User: What surface does this nanobody cover on its target, an Smr domain-containing protein from Mycena?

Target: MCTSAHEAHNLRKKDGEIDVHGLFVPEAIKKVTTALQTAILDGRKDLRVIVGKGLHSKDNRPRLRPEIMKEMERQNIPCHIHASNAGVLILTVPS

Starting nanobody: QVQLVETGGGLVQPGGSLRLSCAASGFYFRLFLMGWARQVPGKGLEWVSYIDNDGNTYYQDSVKGRFTISRDNAKSTVYLQMNSLKPEDTAVYYCATAGVDSVPLDEVVSWGQGTQVTVSS

Predicted structure:
Amino acid sequence: MCTSAHEAHNLRKKDGEIDVHGLFVPEAIKKVTTALQTAILDGRKDLRVIVGKGLHSKDNRPRLRPEIMKEMERQNIPCHIHASNAGVLILTVPS
Amino acid sequence: QVQLVETGGGLVQPGGSLRLSCAASGFYFRLFLMGWARQVPGKGLEWVSYIDNDGNTYYQDSVKGRFTISRDNAKSTVYLQMNSLKPEDTAVYYCATAGVDSVPLDEVVSWGQGTQVTVSS
Repeated sequence: MCTSAHEAHNLRKKDGEIDVHGLFVPEAIKKVTTALQTAILDGRKDLRVIVGKGLHSKDNRPRLRPEIMKEMERQNIPCHIHASNAGVLILTVPS
Repeated sequence: QVQLVETGGGLVQPGGSLRLSCAASGFYFRLFLMGWARQVPGKGLEWVSYIDNDGNTYYQDSVKGRFTISRDNAKSTVYLQMNSLKPEDTAVYYCATAGVDSVPLDEVVSWGQGTQVTVSS
């Protein structure tokens, strides 16, 4: 199987949502970018990204939420924190 | 929906230069890997060069140092500057777009219609 069970489950059960919690920043950014590409080709409006609430850095790594938001800003992708769940980012898929 | 249109092909003598352009539309160009492949007579399709969404460039060994790929995200256009052309560069050149994991262009999303490059005296 070319994808992890977590990744395969995430993609098949909740279209328009991807879970990157627990990943290193470079891996998380790659997965978010790939999901954005799929969302763009599928004509979706939004992409939800589960980053986790990140009460502290994991293994001296930067927290995912701020790093992903910084990367989305660099890529000119509108991004905001979910109003009722700080562990989720909402990305506006460009058309 | 995705549309790729190549221009700039033609007939050129050995040692000459050509610049290929590929105008893209129907998708958010800056997030996609863009590249060039060529169909050499008798050899099938082979990748030539690609450029990712961060601007990193990659070249097949046979063209390295002679060809330069670049992109202009504001114009949704990818270019291939081909210098020091050789008869073995004769091919139909295709523009391609792919996801970031498609290296070297093995999972292409869409192809252009191609432009002929002929290197002959």

Expert: It covers a largely helical patch, with Thr33 to Leu41 on one side and Arg74 and Gln75 on the other, edged by the loop residues Ile77 and Pro94. The binder meets it with Tyr28, Arg30, Leu31 and Phe32 from CDR1, and Val100, Asp101 and Val109 from CDR3. Numbering is sequential along each chain, with no antibody scheme. All structures and changes in binding here are computed, not measured. Each step mutates the template, meaning the best design so far.

User: Does Val100 to Glu cost us anything in binding?

Expert: Yes, some binding is predicted to be lost. In CDR3, Val100 rests against the target's Gln37 and hydrogen-bonds to it through the backbone. Glutamate keeps the bond but loses the packing. The contacts don't settle whether that loss or the long, charged side chain is responsible.

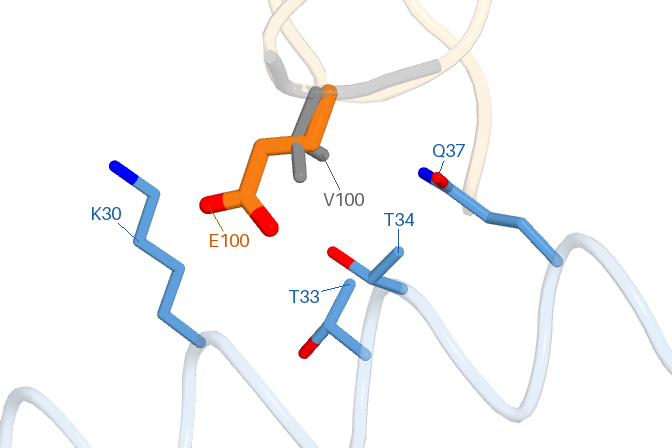
Val100 to Glu, with the old side chain gray, the new one orange, and target residues Lys30, Thr33, Thr34 and Gln37 blue. The close-ups each come from a single predicted structure, whose polar contacts are dashed; the discussion ignores those that don't recur across predictions.

User: What's your best estimate for Tyr28 to Ser: does it strengthen, weaken or preserve binding?

Expert: It weakens it greatly, by this estimate. Tyr28 lays its ring against the target's Ile40, Ile77 and Pro94 and hydrogen-bonds to the backbone of Gln75. Serine is probably too short to do both jobs, and the variant has no reliable predicted placement.

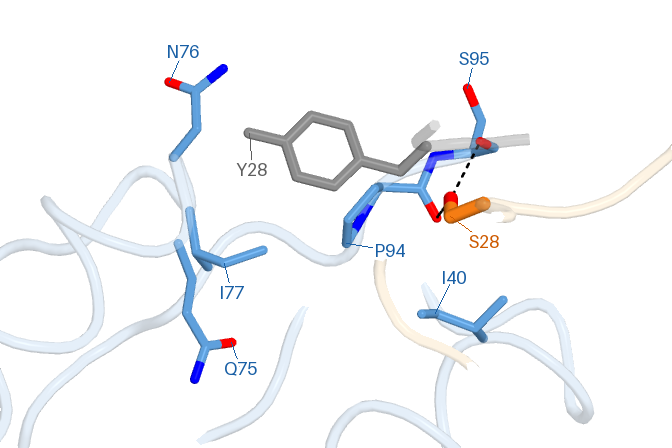
Tyr28 to Ser, with target residues Ile40, Gln75, Ile77 and Pro94.

User: Would leaving Asn53 to Ser off the panel mean missing a better binder?

Expert: No, predicted binding declines. Asn53, in CDR2, only grazes the target's Thr33 and Gln75, and serine makes no lasting contact. The binder's Leu31 also loses its packing on Gln75, so Asn53 may help position nearby residues. An unfavorable approach between binder Asp54 and target Glu71 disappears too, apparently without compensating.

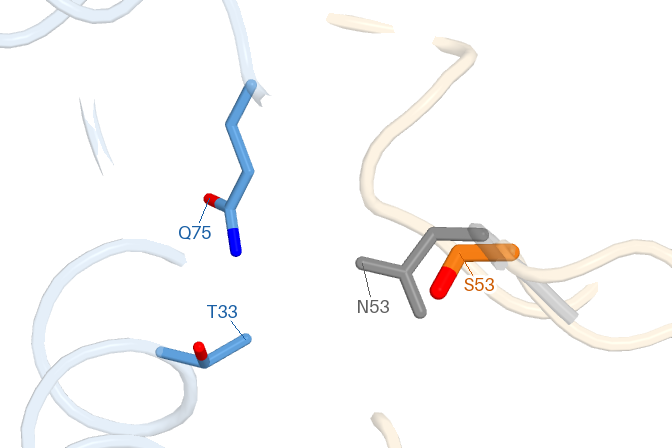
Asn53 to Ser, with target residues Thr33 and Gln75.

User: Can you tell me whether Phe32 to Leu damages the interface?

Expert: Yes, binding is expected to suffer badly. Phe32, in CDR1, sits against Gln37, Ile40 and Leu41 on the target helix. With leucine, no dependable complex emerges. Both side chains are hydrophobic, which suggests that the ring's size and flat shape matter.

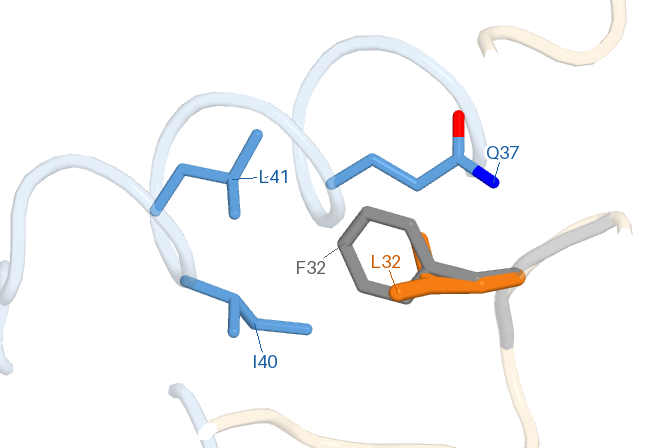
Phe32 to Leu laid onto the template's pose, with target residues Gln37, Ile40 and Leu41.

User: If the binder carried Tyr28 to Gly, would binding get stronger?

Expert: No, it is predicted to weaken sharply. Glycine has no side chain to cover the target's Ile40, Ile77 and Pro94 or reach the Gln75 backbone, and it may also loosen CDR1. Where this variant would sit is uncertain.

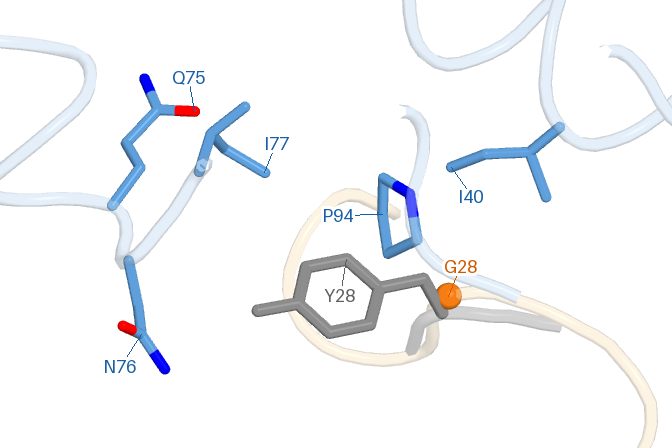
Tyr28 to Gly, with target residues Ile40, Gln75, Ile77 and Pro94.

User: Is the Tyr28 to Phe variant predicted to bind more strongly?

Expert: No, it is predicted to bind far more weakly, with no trustworthy pose. Phenylalanine keeps the ring and lacks only the hydroxyl. That points to tyrosine's hydrogen bond with the target's Gln75 backbone as an important anchor.

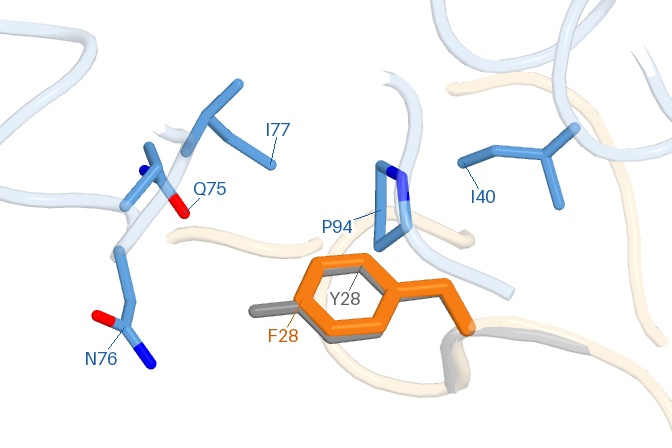
Tyr28 to Phe laid onto the template's pose, with target residues Ile40, Gln75, Ile77 and Pro94.

User: Is there a cost in binding for Tyr28 to Arg?

Expert: Yes, a large predicted cost. Arginine is long and can donate hydrogen bonds, but a flexible, charged chain is probably a poor substitute for a ring among the target's nonpolar Ile40, Ile77 and Pro94. The variant can't be placed well enough to read new contacts.

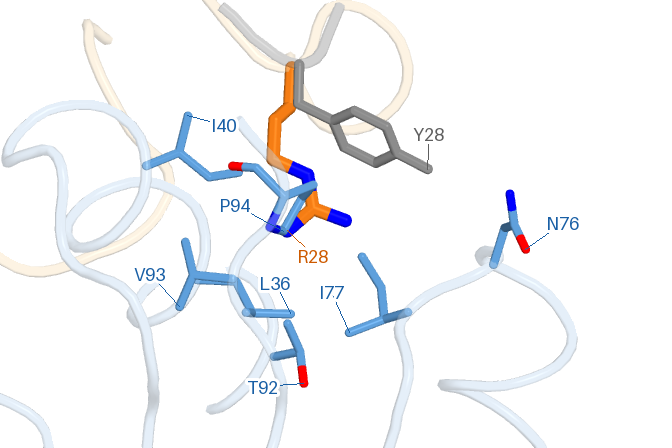
Tyr28 to Arg laid onto the template's pose, with target residues Leu36, Ile40, Ile77 and Pro94.

User: Would you estimate that Gly99 to Lys strengthens, weakens or preserves binding?

Expert: It strengthens it, by this estimate. Gly99, in CDR3, only brushes the target's Gln37. Lysine packs against that residue and hydrogen-bonds to the target's Thr38. Its long hydrocarbon stem and polar tip seem well suited to this stretch of helix. Lys99 joins the template.

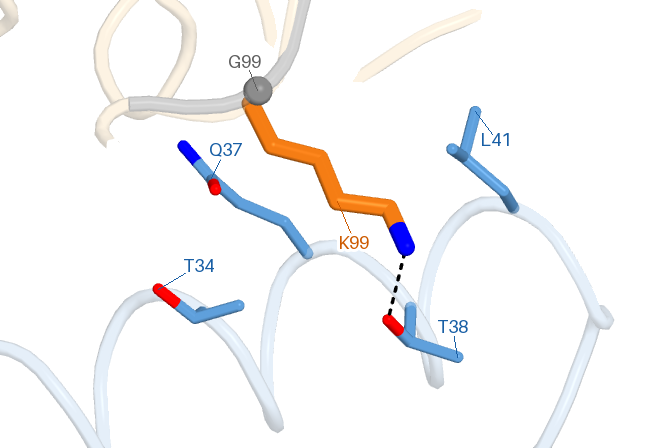
Gly99 to Lys, with target residues Thr34, Gln37, Thr38 and Leu41.

User: If I skip Val100 to Asp, do I miss a better binder?

Expert: Yes, it is predicted to bind better. In the template, Val100 touches the target's Thr33 and Gln37 and makes a backbone hydrogen bond to Gln37. Aspartate holds no steady contact, but the backbone of Lys99 now bonds to Gln37. The loop may settle more favorably around the lysine, though the contacts don't fully explain the gain. The template now carries Lys99 and Asp100.

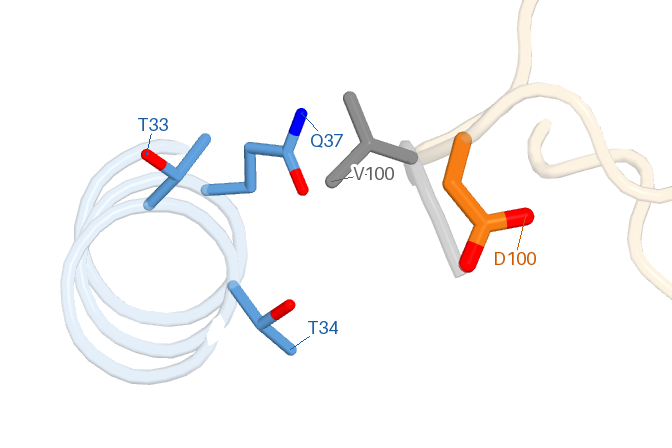
Val100 to Asp, with target residues Thr33, Thr34 and Gln37.

User: Does Lys99 to Ser damage the interface?

Expert: Yes, modelled binding suffers heavily. Serine still touches the target's Gln37, but both the hydrogen bond to Thr38 and the backbone bond to Gln37 are gone. The binder's Arg30 also stops packing against target Gln75. As with glycine, a short residue here seems to lack the necessary reach.

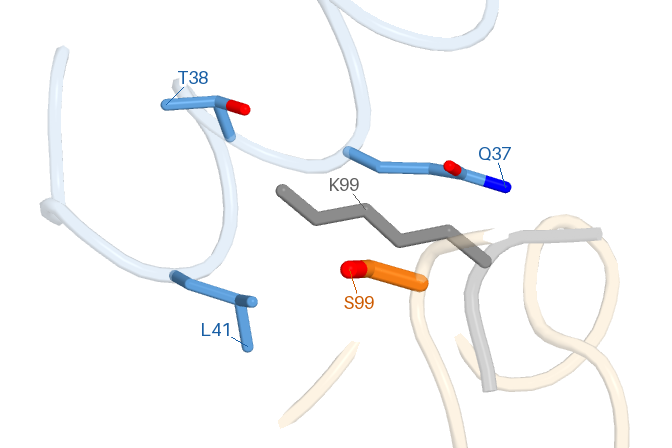
Lys99 to Ser, with target residues Gln37, Thr38 and Leu41.

User: With Phe32 to Tyr, would binding get stronger?

Expert: No, it is expected to become much weaker. Phenylalanine's fit against the target's Gln37, Ile40 and Leu41 gives way to an uncertain placement. The added hydroxyl may crowd the site or be buried without a partner, but no reliable structure confirms either idea.

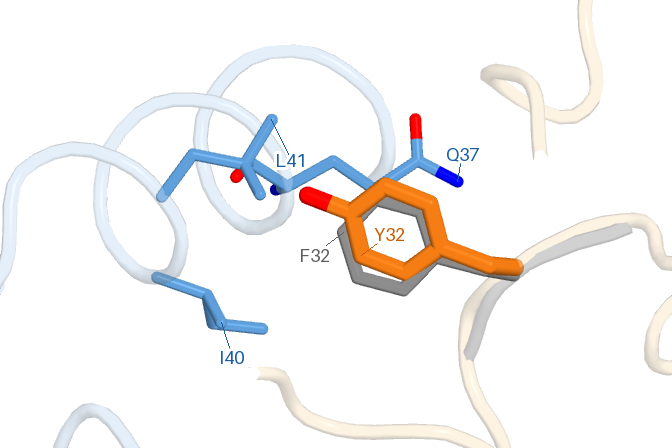
Phe32 to Tyr laid onto the template's pose, with target residues Gln37, Ile40 and Leu41.

User: On the current template, is Phe32 to Leu predicted to bind more strongly?

Expert: No, the prediction is again far weaker binding, without a credible pose. The CDR3 mutations apparently cannot make up for losing the ring against the target's Gln37, Ile40 and Leu41.

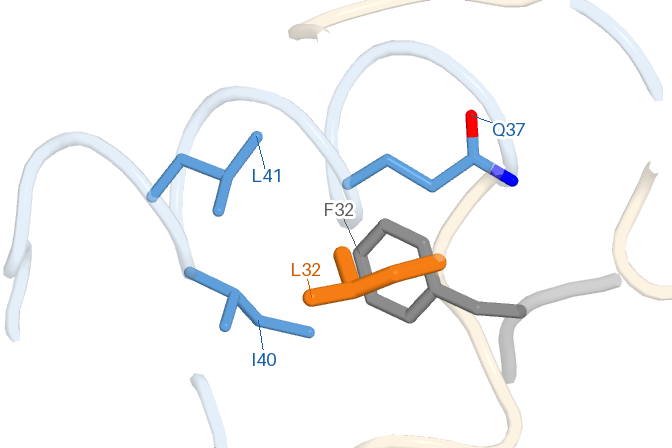
Phe32 to Leu, with target residues Gln37, Ile40 and Leu41.

User: Does Phe32 to Gly cost us any binding?

Expert: Yes, the computed loss is large. Glycine removes the whole side chain that covers the target's Gln37, Ile40 and Leu41, and no convincing arrangement replaces the old one. Together with leucine and tyrosine, this suggests a site selective for both shape and nonpolar character.

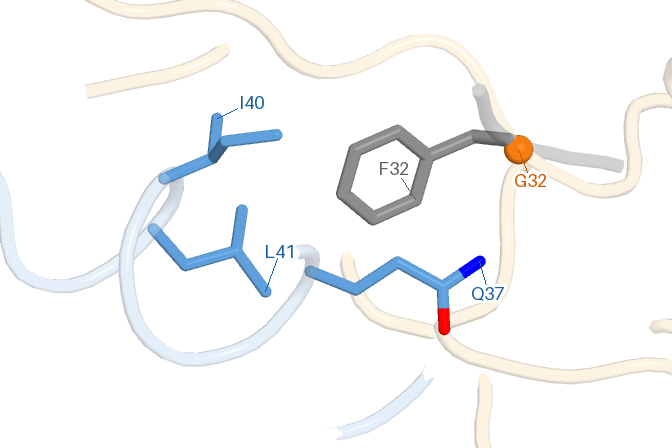
Phe32 to Gly laid onto the template's pose, with target residues Gln37, Ile40 and Leu41.

User: What's your estimate for Tyr28 to Thr: stronger, weaker or unchanged?

Expert: Much weaker, by this estimate. Threonine still touches the target's Ile40 and Pro94 but misses Ile77, and it bonds to the backbone of Ser95 instead of Gln75. The binder's Arg30 swaps its bond from the backbone of target Arg74 to that of Gln75 and loses its packing there, while binder Leu31 leaves target Leu36. The smaller residue seems to unsettle much of CDR1.

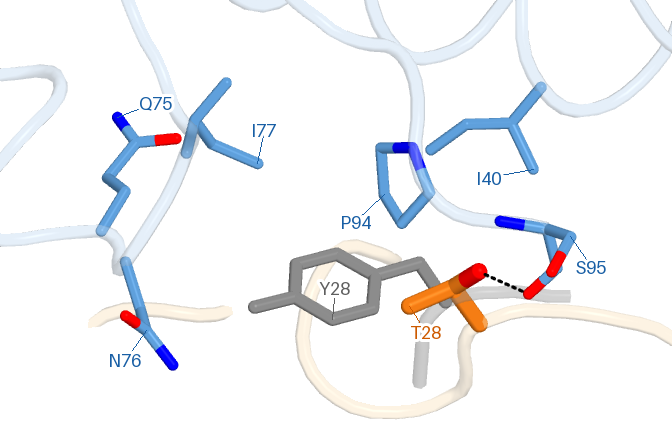
Tyr28 to Thr, with target residues Ile40, Gln75, Ile77, Pro94 and Ser95.

User: Would omitting Tyr28 to Phe on this template mean missing a better binder?

Expert: No, predicted binding falls steeply. In this step the ring keeps its contacts with the target's Ile40, Ile77 and Pro94. The bond to the Gln75 backbone is gone, however, and the binder's Arg30 and Leu31 both lose their packing against Gln75. Tyrosine's hydroxyl thus appears to hold the surrounding loop to the target.

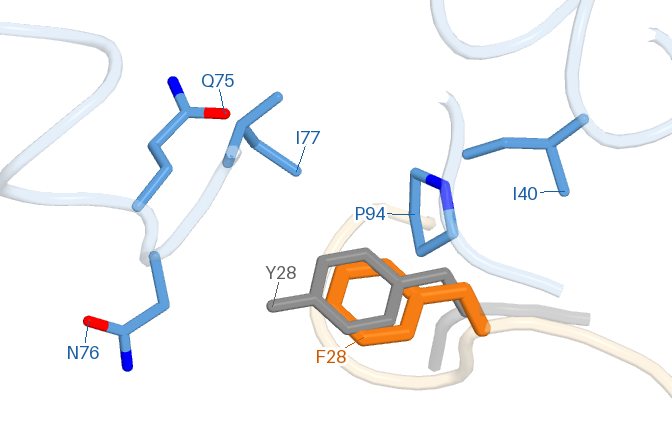
Tyr28 to Phe, with target residues Ile40, Gln75, Ile77 and Pro94.

User: Can you say whether Tyr28 to Ser damages this template's interface?

Expert: Yes, binding is predicted to suffer greatly. Serine retains only the packing on target Ile40 and bonds to the Ser95 backbone, and the binder shifts. Its Arg30 trades the old contacts for bonds to the backbones of target Gln75 and Asn76, and its Leu31 loses target Leu36 while gaining Ile40. These new contacts apparently don't replace what tyrosine provides.

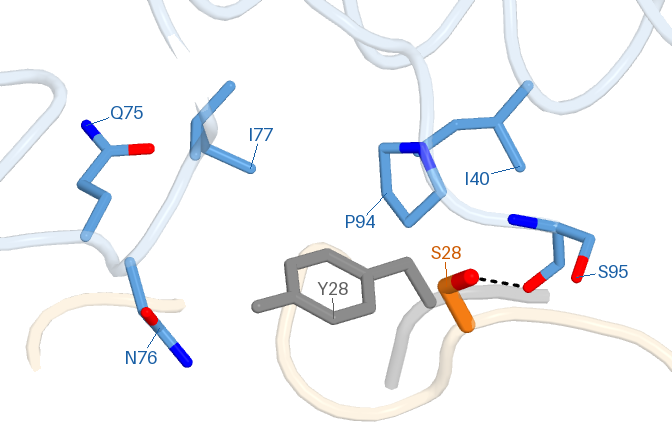
Tyr28 to Ser, with target residues Ile40, Gln75, Asn76, Ile77, Pro94 and Ser95.

User: If the binder carried Glu107 to Ser, would it bind more tightly?

Expert: No, predicted binding stays about the same. Neither residue at this CDR3 position makes a lasting contact with the target, which probably explains why removing the charge matters little. The template keeps Glu107.

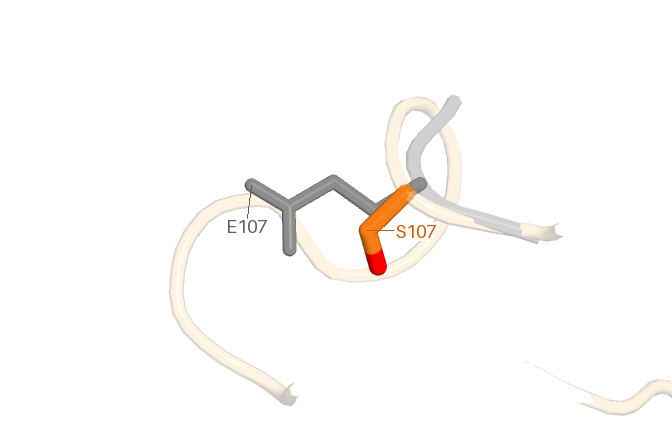
Glu107 to Ser, with no target residue close enough to be drawn.

User: Is the Phe27 to Asp variant predicted to bind more strongly?

Expert: No, it is predicted to bind far more weakly. Phe27, in CDR1, only skims the target's Ile40 and Leu41, whereas aspartate lies lightly against Pro94 and Ser95. Next door, Tyr28 picks up target Ser95 but loses Ile77 and its bond to the Gln75 backbone. The binder's Arg30 switches from the backbone of target Arg74 to those of Gln75 and Asn76. Phe27 may therefore shape the loop that presents Tyr28.

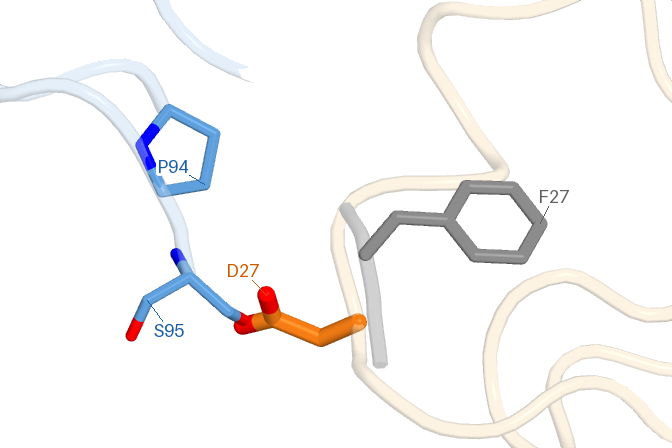
Phe27 to Asp, with the old binder laid onto the new pose and target residues Pro94 and Ser95.

User: Which design comes out best overall?

Expert: The one carrying Gly99 to Lys and Val100 to Asp. It is predicted to bind far better than the starting nanobody, with moderate confidence in the modelled interface.

Final design: QVQLVETGGGLVQPGGSLRLSCAASGFYFRLFLMGWARQVPGKGLEWVSYIDNDGNTYYQDSVKGRFTISRDNAKSTVYLQMNSLKPEDTAVYYCATAKDDSVPLDEVVSWGQGTQVTVSS

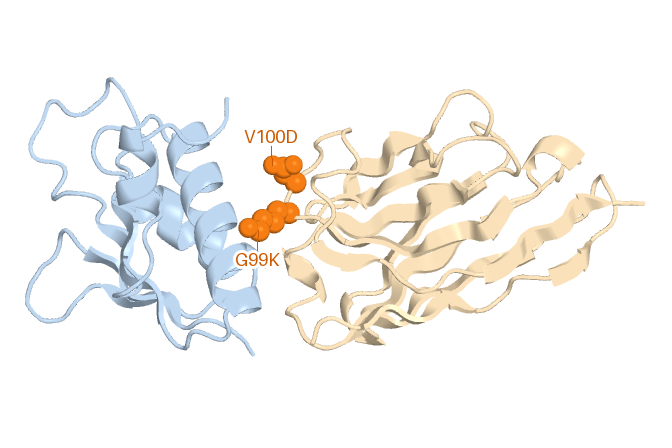
The whole final complex, with the target pale blue, the binder pale orange, and the changed side chains, Lys99 and Asp100, as orange spheres.

User: What does this target want from a binder?

Expert: The predictions favor two specific aromatic residues in CDR1. Position 28 needs tyrosine, whose ring covers the target's Ile40, Ile77 and Pro94 while its hydroxyl reaches the Gln75 backbone. Position 32 needs phenylalanine against the target's Gln37, Ile40 and Leu41. Between them, Arg30 bonds to target Arg74 and Gln75, and Leu31 lies among Thr33, Leu36, Gln37 and Gln75. Binder Asp54 forms a salt bridge with target Arg74, and binder Val109 touches Leu41, though none of these supporting positions is tested by mutation.

In CDR3, the predictions favor a long side chain with a polar tip at 99, where lysine engages the target's Gln37 and Thr38, and aspartate beside it at 100. Glutamate at 100 fares worse than valine, but is tested only without Lys99.

They argue against shortening Lys99, shrinking either aromatic anchor, or even exchanging tyrosine and phenylalanine at those anchors. They also favor keeping the binder's Phe27 and Asn53, which hardly touch the target but seem to position the residues that do.